Target, a ribonuclease P protein component from Verrucomicrobiota: MQKRLRFSKSRRLTLDLEFQRVRTEGSSVRGETLTLGVLKNAEPNAAARAGFITSRRVGSAVVRNRTRRRLREIFRKHQHKISGGVWIVTIATVGAARVTFPALEDEWLRLAERASILAL

Starting minibinder, 74 residues: MSRKEEVLEKLRLLRDIKRANPDFKDLLEDLGVDIDAMIRQVEEAEESDERTIRQGFNFFKFYFNVYLNIKRNQ

Structure prediction before any mutation:
Amino acid sequence: MQKRLRFSKSRRLTLDLEFQRVRTEGSSVRGETLTLGVLKNAEPNAAARAGFITSRRVGSAVVRNRTRRRLREIFRKHQHKISGGVWIVTIATVGAARVTFPALEDEWLRLAERASILAL
Amino acid sequence: MSRKEEVLEKLRLLRDIKRANPDFKDLLEDLGVDIDAMIRQVEEAEESDERTIRQGFNFFKFYFNVYLNIKRNQ
Repeated sequence: MQKRLRFSKSRRLTLDLEFQRVRTEGSSVRGETLTLGVLKNAEPNAAARAGFITSRRVGSAVVRNRTRRRLREIFRKHQHKISGGVWIVTIATVGAARVTFPALEDEWLRLAERASILAL
Repeated sequence: MSRKEEVLEKLRLLRDIKRANPDFKDLLEDLGVDIDAMIRQVEEAEESDERTIRQGFNFFKFYFNVYLNIKRNQ
């Protein structure tokens, strides 16, 4: 079994319909290179779920895949802190590919705090 | 101005921003985002259809924040 499956399929947003609900029913917070969309109480008795999006303009397939992997890693590291029932979409701009991993992590955590999705 | 009309003005602004900004346009196309469809939904909604009007506003806010990220990183 792969270690990366700790960010399980049940934790991933996988349908366009789920993304549509976040963008039309949720709220958003804007950072320097990331925008988070959050929908609280999307699945009240489930763990938080996350999706990660980059455009083709961010760079090559290698650059885009690395950026998404970094964002998934950040979510995996901190998912225990996230309130249950939340759906989170993270949209990365080209700037997200230009920052260090710690800077990206710090931005993501600040946005999650501002969105009030971090549990104690 | 009514809340419906305010939301329509914002959605039309977002459409104008899309036309003027190739990086934003490309992102929206990658995501399958159809601003014209959202405008039609709000136009066809009655003023009392608070849910549809709110969905239009949230749609605007979400993608306007995405645009501001793109603009900031130019």

The target site combines nonpolar side chains (F19, V22, I53, I91), small polar ones (T24, S28, T35, S55, T93), the acidic E32 and several arginines (R12, R23, R30, R56, R57). All structures and binding outcomes here are computed, not measured. The starting binder has no reliably predicted pose, and each step is compared with the best version so far, the working design.

## Step 1: Q55A

Binder Q55 sits in helix 4, with no starting contacts to go on. With Q55A, predicted binding goes up, and this becomes the working design. A pose emerges in which A55 rests against target T24. A small side chain probably lets the helix approach closely.

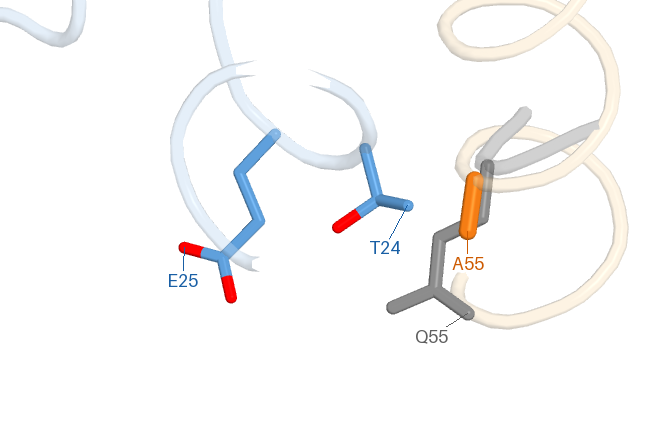
Q55A near target T24 and E25, with the old side chain gray, the new one orange and target residues blue. Only one of the repeated predictions is pictured each time, with dashes for its possible hydrogen bonds; the text goes by what most predictions agree on, which may be fewer bonds.

## Step 2: D16S

Binder D16, in helix 1, has no consistent target contact. With serine there, the binder is predicted to bind about as before, so D16 stays. S16 makes no lasting contact either, and a new salt bridge from binder D26 to target R56 brings no clear benefit.

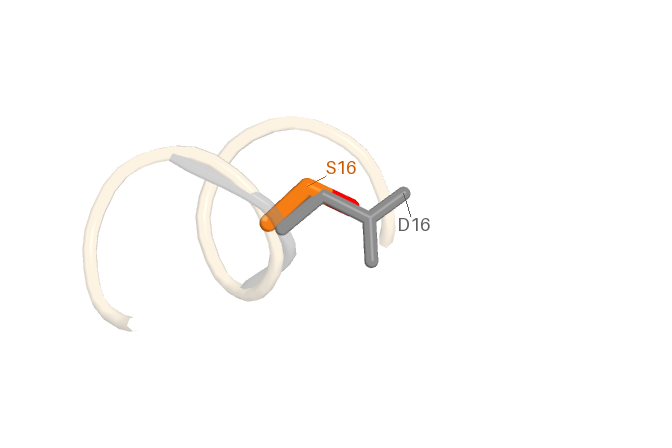
D16S, with no target residue close enough to draw.

## Step 3: R54P+R72A+N73I

In helix 4, binder R54 grazes target T24, R72 lies against target E32, and N73 hydrogen-bonds to target T93 and the E32 backbone. The variant is expected to bind less readily and is dropped. It has no reliable pose. Proline may disrupt the helix, and isoleucine cannot make N73's side-chain hydrogen bonds, but the effects cannot be separated.

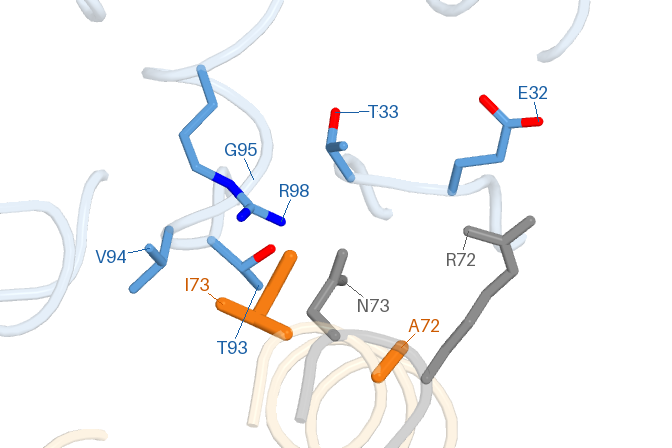
N73I and R72A near target E32, T33 and T93.

## Step 4: N69I

Binder N69, in helix 4, contacts target R30 and T93 and hydrogen-bonds to T35 and the G31 backbone. N69I sends predicted binding down and is discarded. The pose becomes uncertain. Isoleucine gives up the hydrogen bonds, and its branching near the backbone may fit too poorly to compensate.

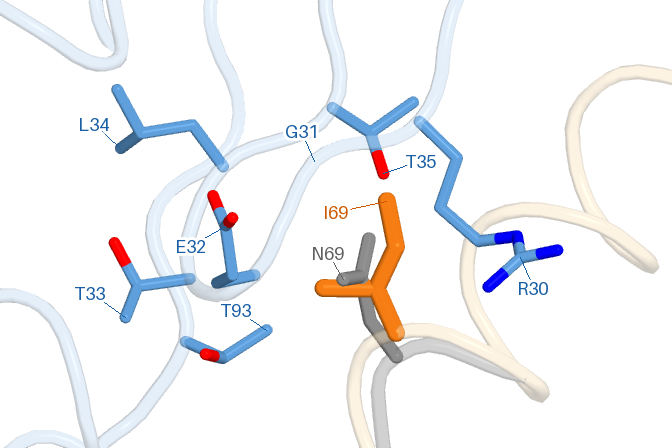
N69I laid onto the earlier pose, near target R30, G31, T35 and T93.

## Step 5: A55L

Binder A55 rests against target T24. Once leucine takes its place, the binder is predicted to bind far more loosely, so alanine stays. No dependable pose remains. Since glutamine also fares worse than alanine, limited room is the likely explanation.

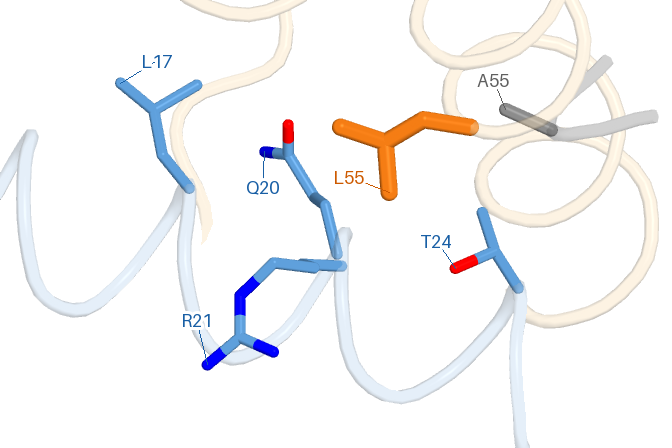
A55L near target L17, Q20, R21 and T24.

## Step 6: L27I+R54Q+L68R

Binder L27, in helix 2, contacts target S55; in helix 4, R54 brushes target T24 and L68 lies against target R30. The variant binds less readily in the prediction and is set aside. Its pose is unresolved. Repulsion between binder R68 and target R30 is plausible, though either other replacement could contribute.

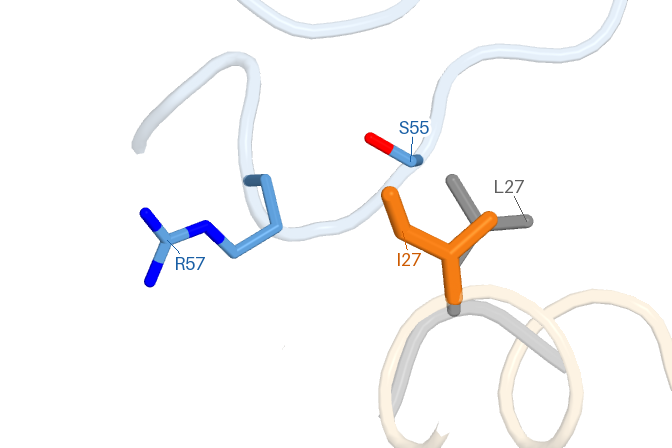
L27I near target S55 and R57.

## Step 7: L68P

This time binder L68, against target R30, changes alone. Predicted binding falls relative to the working design, which keeps leucine. The variant cannot be placed with confidence. Proline lacks the backbone NH that a helix needs, so it probably distorts helix 4 as well as removing leucine's packing.

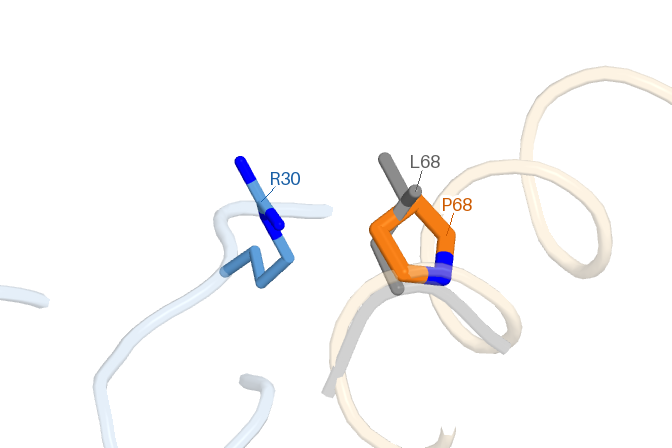
L68P beside target R30.

## Step 8: N69M

Binder N69 still contacts target R30 and T93 and hydrogen-bonds to G31 and T35. With methionine, the binder is predicted to bind more tightly, and the replacement is kept. M69 lies across target R30, T33, L34, T35 and T93, although binder N73 loses its hydrogen bond to T93. Given N69I, hydrophobicity alone is not enough: a long, flexible, unbranched chain seems to follow this surface better.

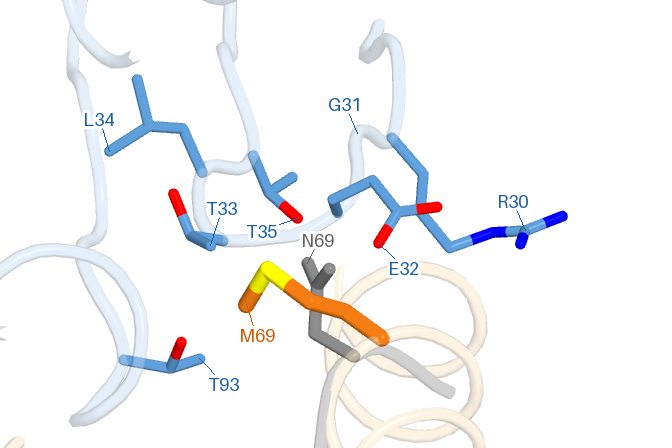
N69M near target R30, T33, L34, T35 and T93.

## Step 9: D23A

Binder D23, in helix 2, forms a salt bridge with target R57. With D23A, the binder is expected to bind more readily, and alanine carries forward. A23 still touches R57, without the charge pairing. The contacts do not explain the gain; alanine's preference for helices might.

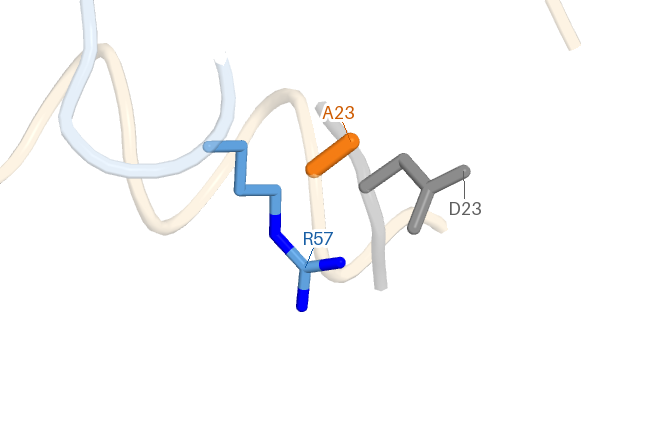
D23A beside target R57.

## Step 10: P22E

Binder P22, in helix 2, only skims target R57. P22E lowers predicted binding, so proline stays. E22 makes equally little contact and forms no salt bridge. Proline's rigidity may help set the local backbone shape.

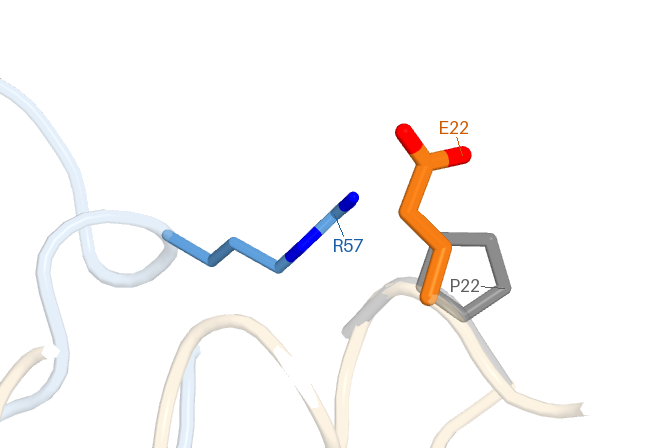
P22E beside target R57.

## Step 11: E46A

Binder E46 is a loop residue with no persistent target contact. With alanine, modelled binding is about as before, and the working design is unchanged. A46 is similarly uninvolved. Packing lapses between binder D26 and target R57, and between binder F62 and target S28, at no evident cost.

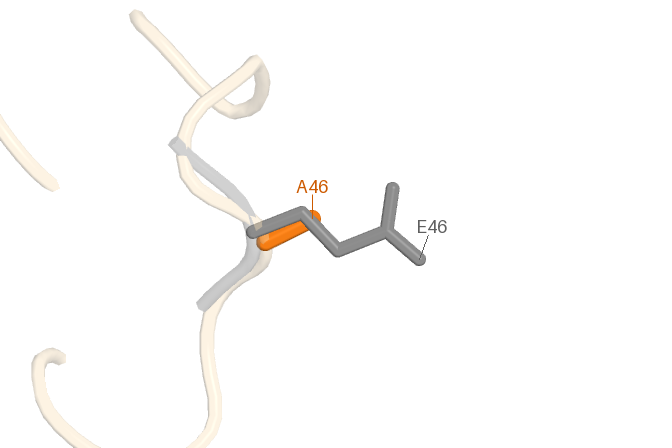
E46A, with no target residue near enough to show.

## Step 12: P22A+R54I+Y63R

Binder P22 and R54 lightly touch target R57 and T24, respectively, while Y63 in helix 4 packs against and hydrogen-bonds to target R23. The variant is predicted to bind far less readily and is dropped. No reliable pose survives. Binder R63 may repel target R23, but the other replacements could share the blame.

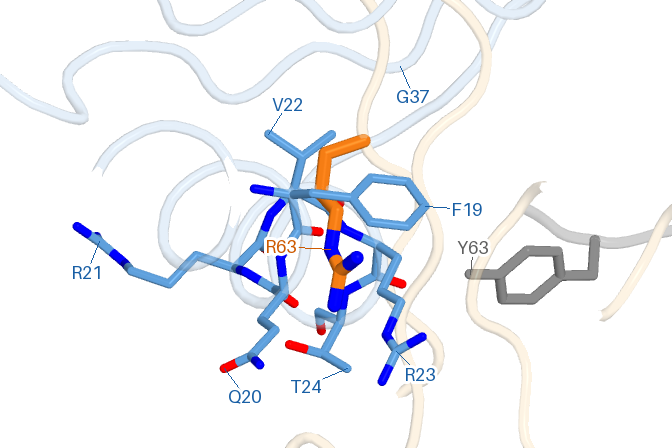
Y63R laid onto the earlier pose, near target F19, V22 and R23.

## Step 13: D26E+D30R+N65E

In helix 2, binder D26 and D30 form salt bridges with target R57 and R56, respectively. Binder N65, in helix 4, hydrogen-bonds to target S28 and contacts R30. Predicted binding drops sharply, and none of the replacements is kept. The pose becomes uncertain. Reversing the charge opposite target R56 is a likely cause, though it is not tested alone.

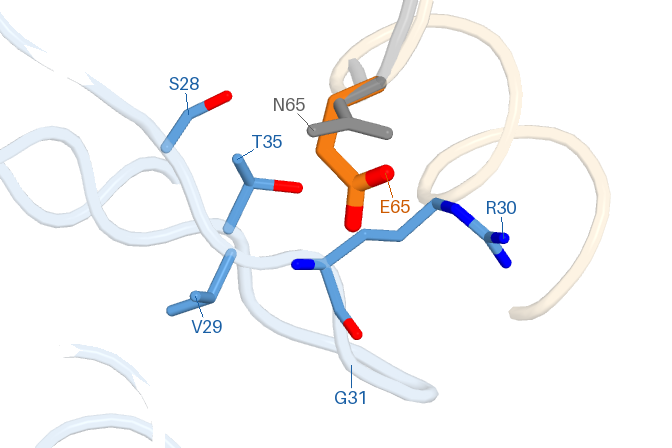
N65E laid onto the earlier pose, near target S28, R30 and T35.

## Step 14: L31I

Binder L31, in helix 2, sits against target F19 and I53. With isoleucine, the binder is predicted to hold on about as before, so leucine stays. I31 touches the same residues, suggesting that this nonpolar patch accepts either shape.

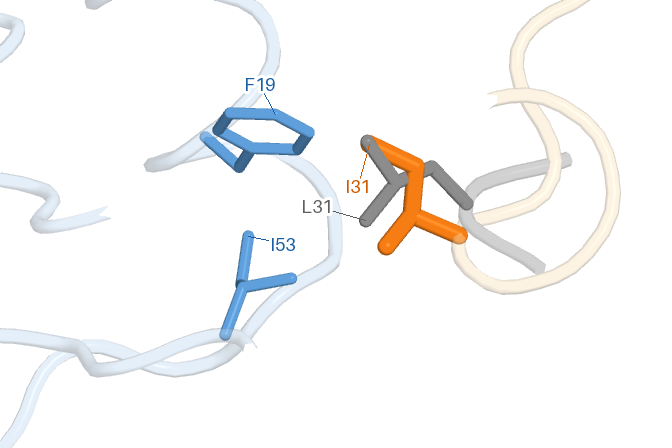
L31I beside target F19 and I53.

## Step 15: F59T

Binder F59, in helix 4, lies against target R23, and their backbones share a hydrogen bond. The variant is expected to bind far less readily and is rejected. It has no dependable pose. Threonine probably cannot replace the ring's broad surface, and it is also less suited to a helix.

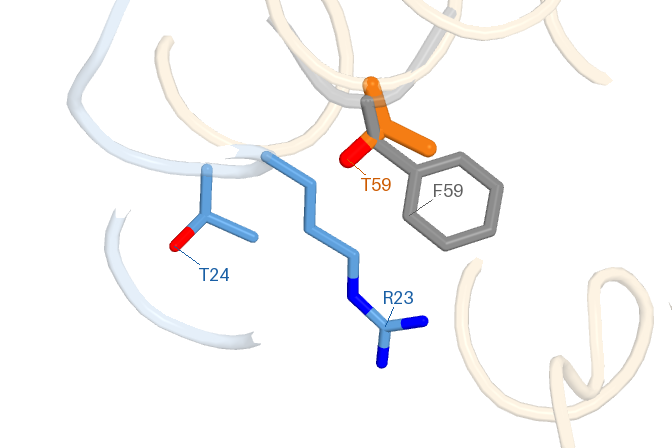
F59T laid onto the earlier pose, near target R23 and T24.

## Step 16: D30E

Binder D30 meets target R56 through packing, a salt bridge and a hydrogen bond to its backbone. D30E raises predicted binding and joins the working design. E30 keeps the packing and hydrogen bond but shows no salt bridge here. Binder D26 and L27 also lose packing against target R57 and I91, respectively. The contacts leave the gain unexplained; glutamate's longer reach or greater helix preference may help.

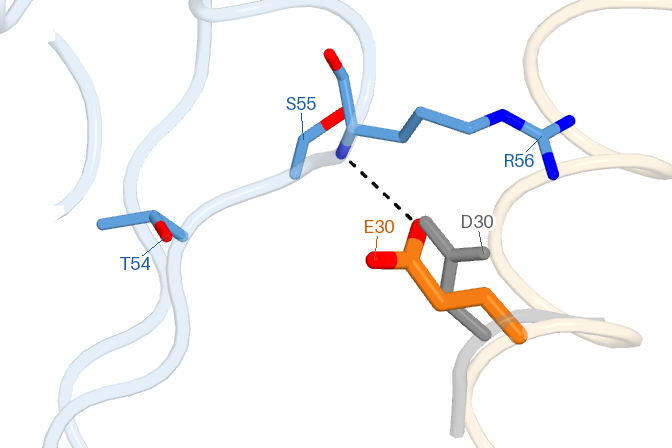
D30E near target T54, S55 and R56.

## Step 17: Q41L+F57Q+Y63M

Binder Q41 (helix 3) and F57 (helix 4) have no regular target contacts, whereas Y63 packs against and hydrogen-bonds to target R23. With all three replaced, the binder is predicted to bind more tightly, and the set is kept. L41 and Q57 stay uninvolved, and M63 grazes target F19. Binder V33 gains contact with target R23, while binder A55 loses target T24. The interface may be settling differently, but no single replacement can take credit.

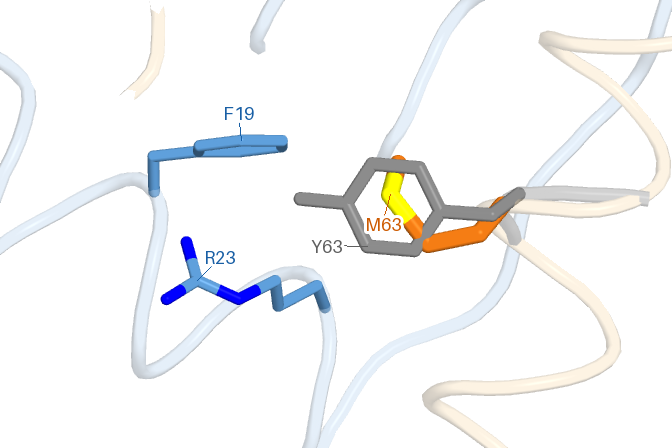
Y63M near target F19 and R23.

## Step 18: K61N+N65D+R72A

In helix 4, binder K61 brushes target S28, N65 hydrogen-bonds to target S28 and R30, and R72 forms a salt bridge with target E32. The variant is expected to bind more readily and is adopted. N61 still brushes S28, and A72 has no stable contact. D65 keeps the S28 hydrogen bond and gains a salt bridge with target R30, a plausible benefit that this combination cannot isolate. Binder F62 also gains contact with target T35.

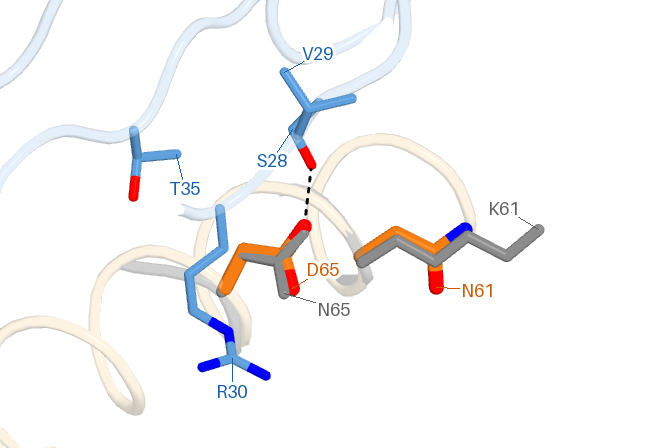
N65D and K61N near target S28, V29, R30 and T35.

## The final design

The best design overall comes from step 18: MSRKEEVLEKLRLLRDIKRANPAFKDLLEELGVDIDAMIRLVEEAEESDERTIRAGQNFFNFMFDVYLMIKANQ

It carries D23A+D30E+Q41L+Q55A+F57Q+K61N+Y63M+N65D+N69M+R72A. Its predicted binding is far better than the start's, with a confidently modelled interface.

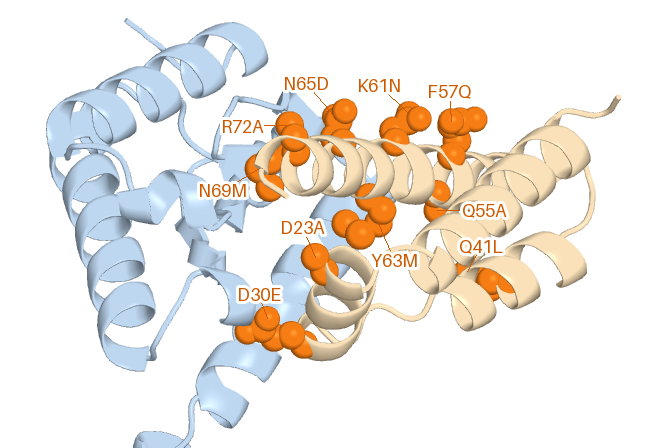
The final complex, with the target pale blue, the binder pale orange and changed side chains as orange spheres.

## What this target wants

The predictions favor an interface carried by binder helices 4 and 2. On helix 4, single replacements support a small residue at 55 by target T24, phenylalanine at 59 against target R23, and flexible methionine at 69 near target T35 and T93. Binder F62 spans target F19, V22, I91 and their neighbors, though it is never varied. Binder M63, V66 and L68 add nonpolar packing. Polar contacts come from binder D65 (target S28 and R30) and N73 (target E32 and, once more, T93), neither tested alone.

On helix 2, the predictions favor alanine at 23, leucine or isoleucine at 31, and glutamate at 30. In the final model, binder E30 and D26 form salt bridges with target R56 and R57, respectively.

They disfavor bulk at binder position 55, threonine at 59, proline at 68 and isoleucine at 69. Placing arginine opposite the target's arginines also looks risky, although that evidence comes only from combined replacements. Acids near those arginines are not automatically helpful either: P22E lowers predicted binding, while D23A raises it.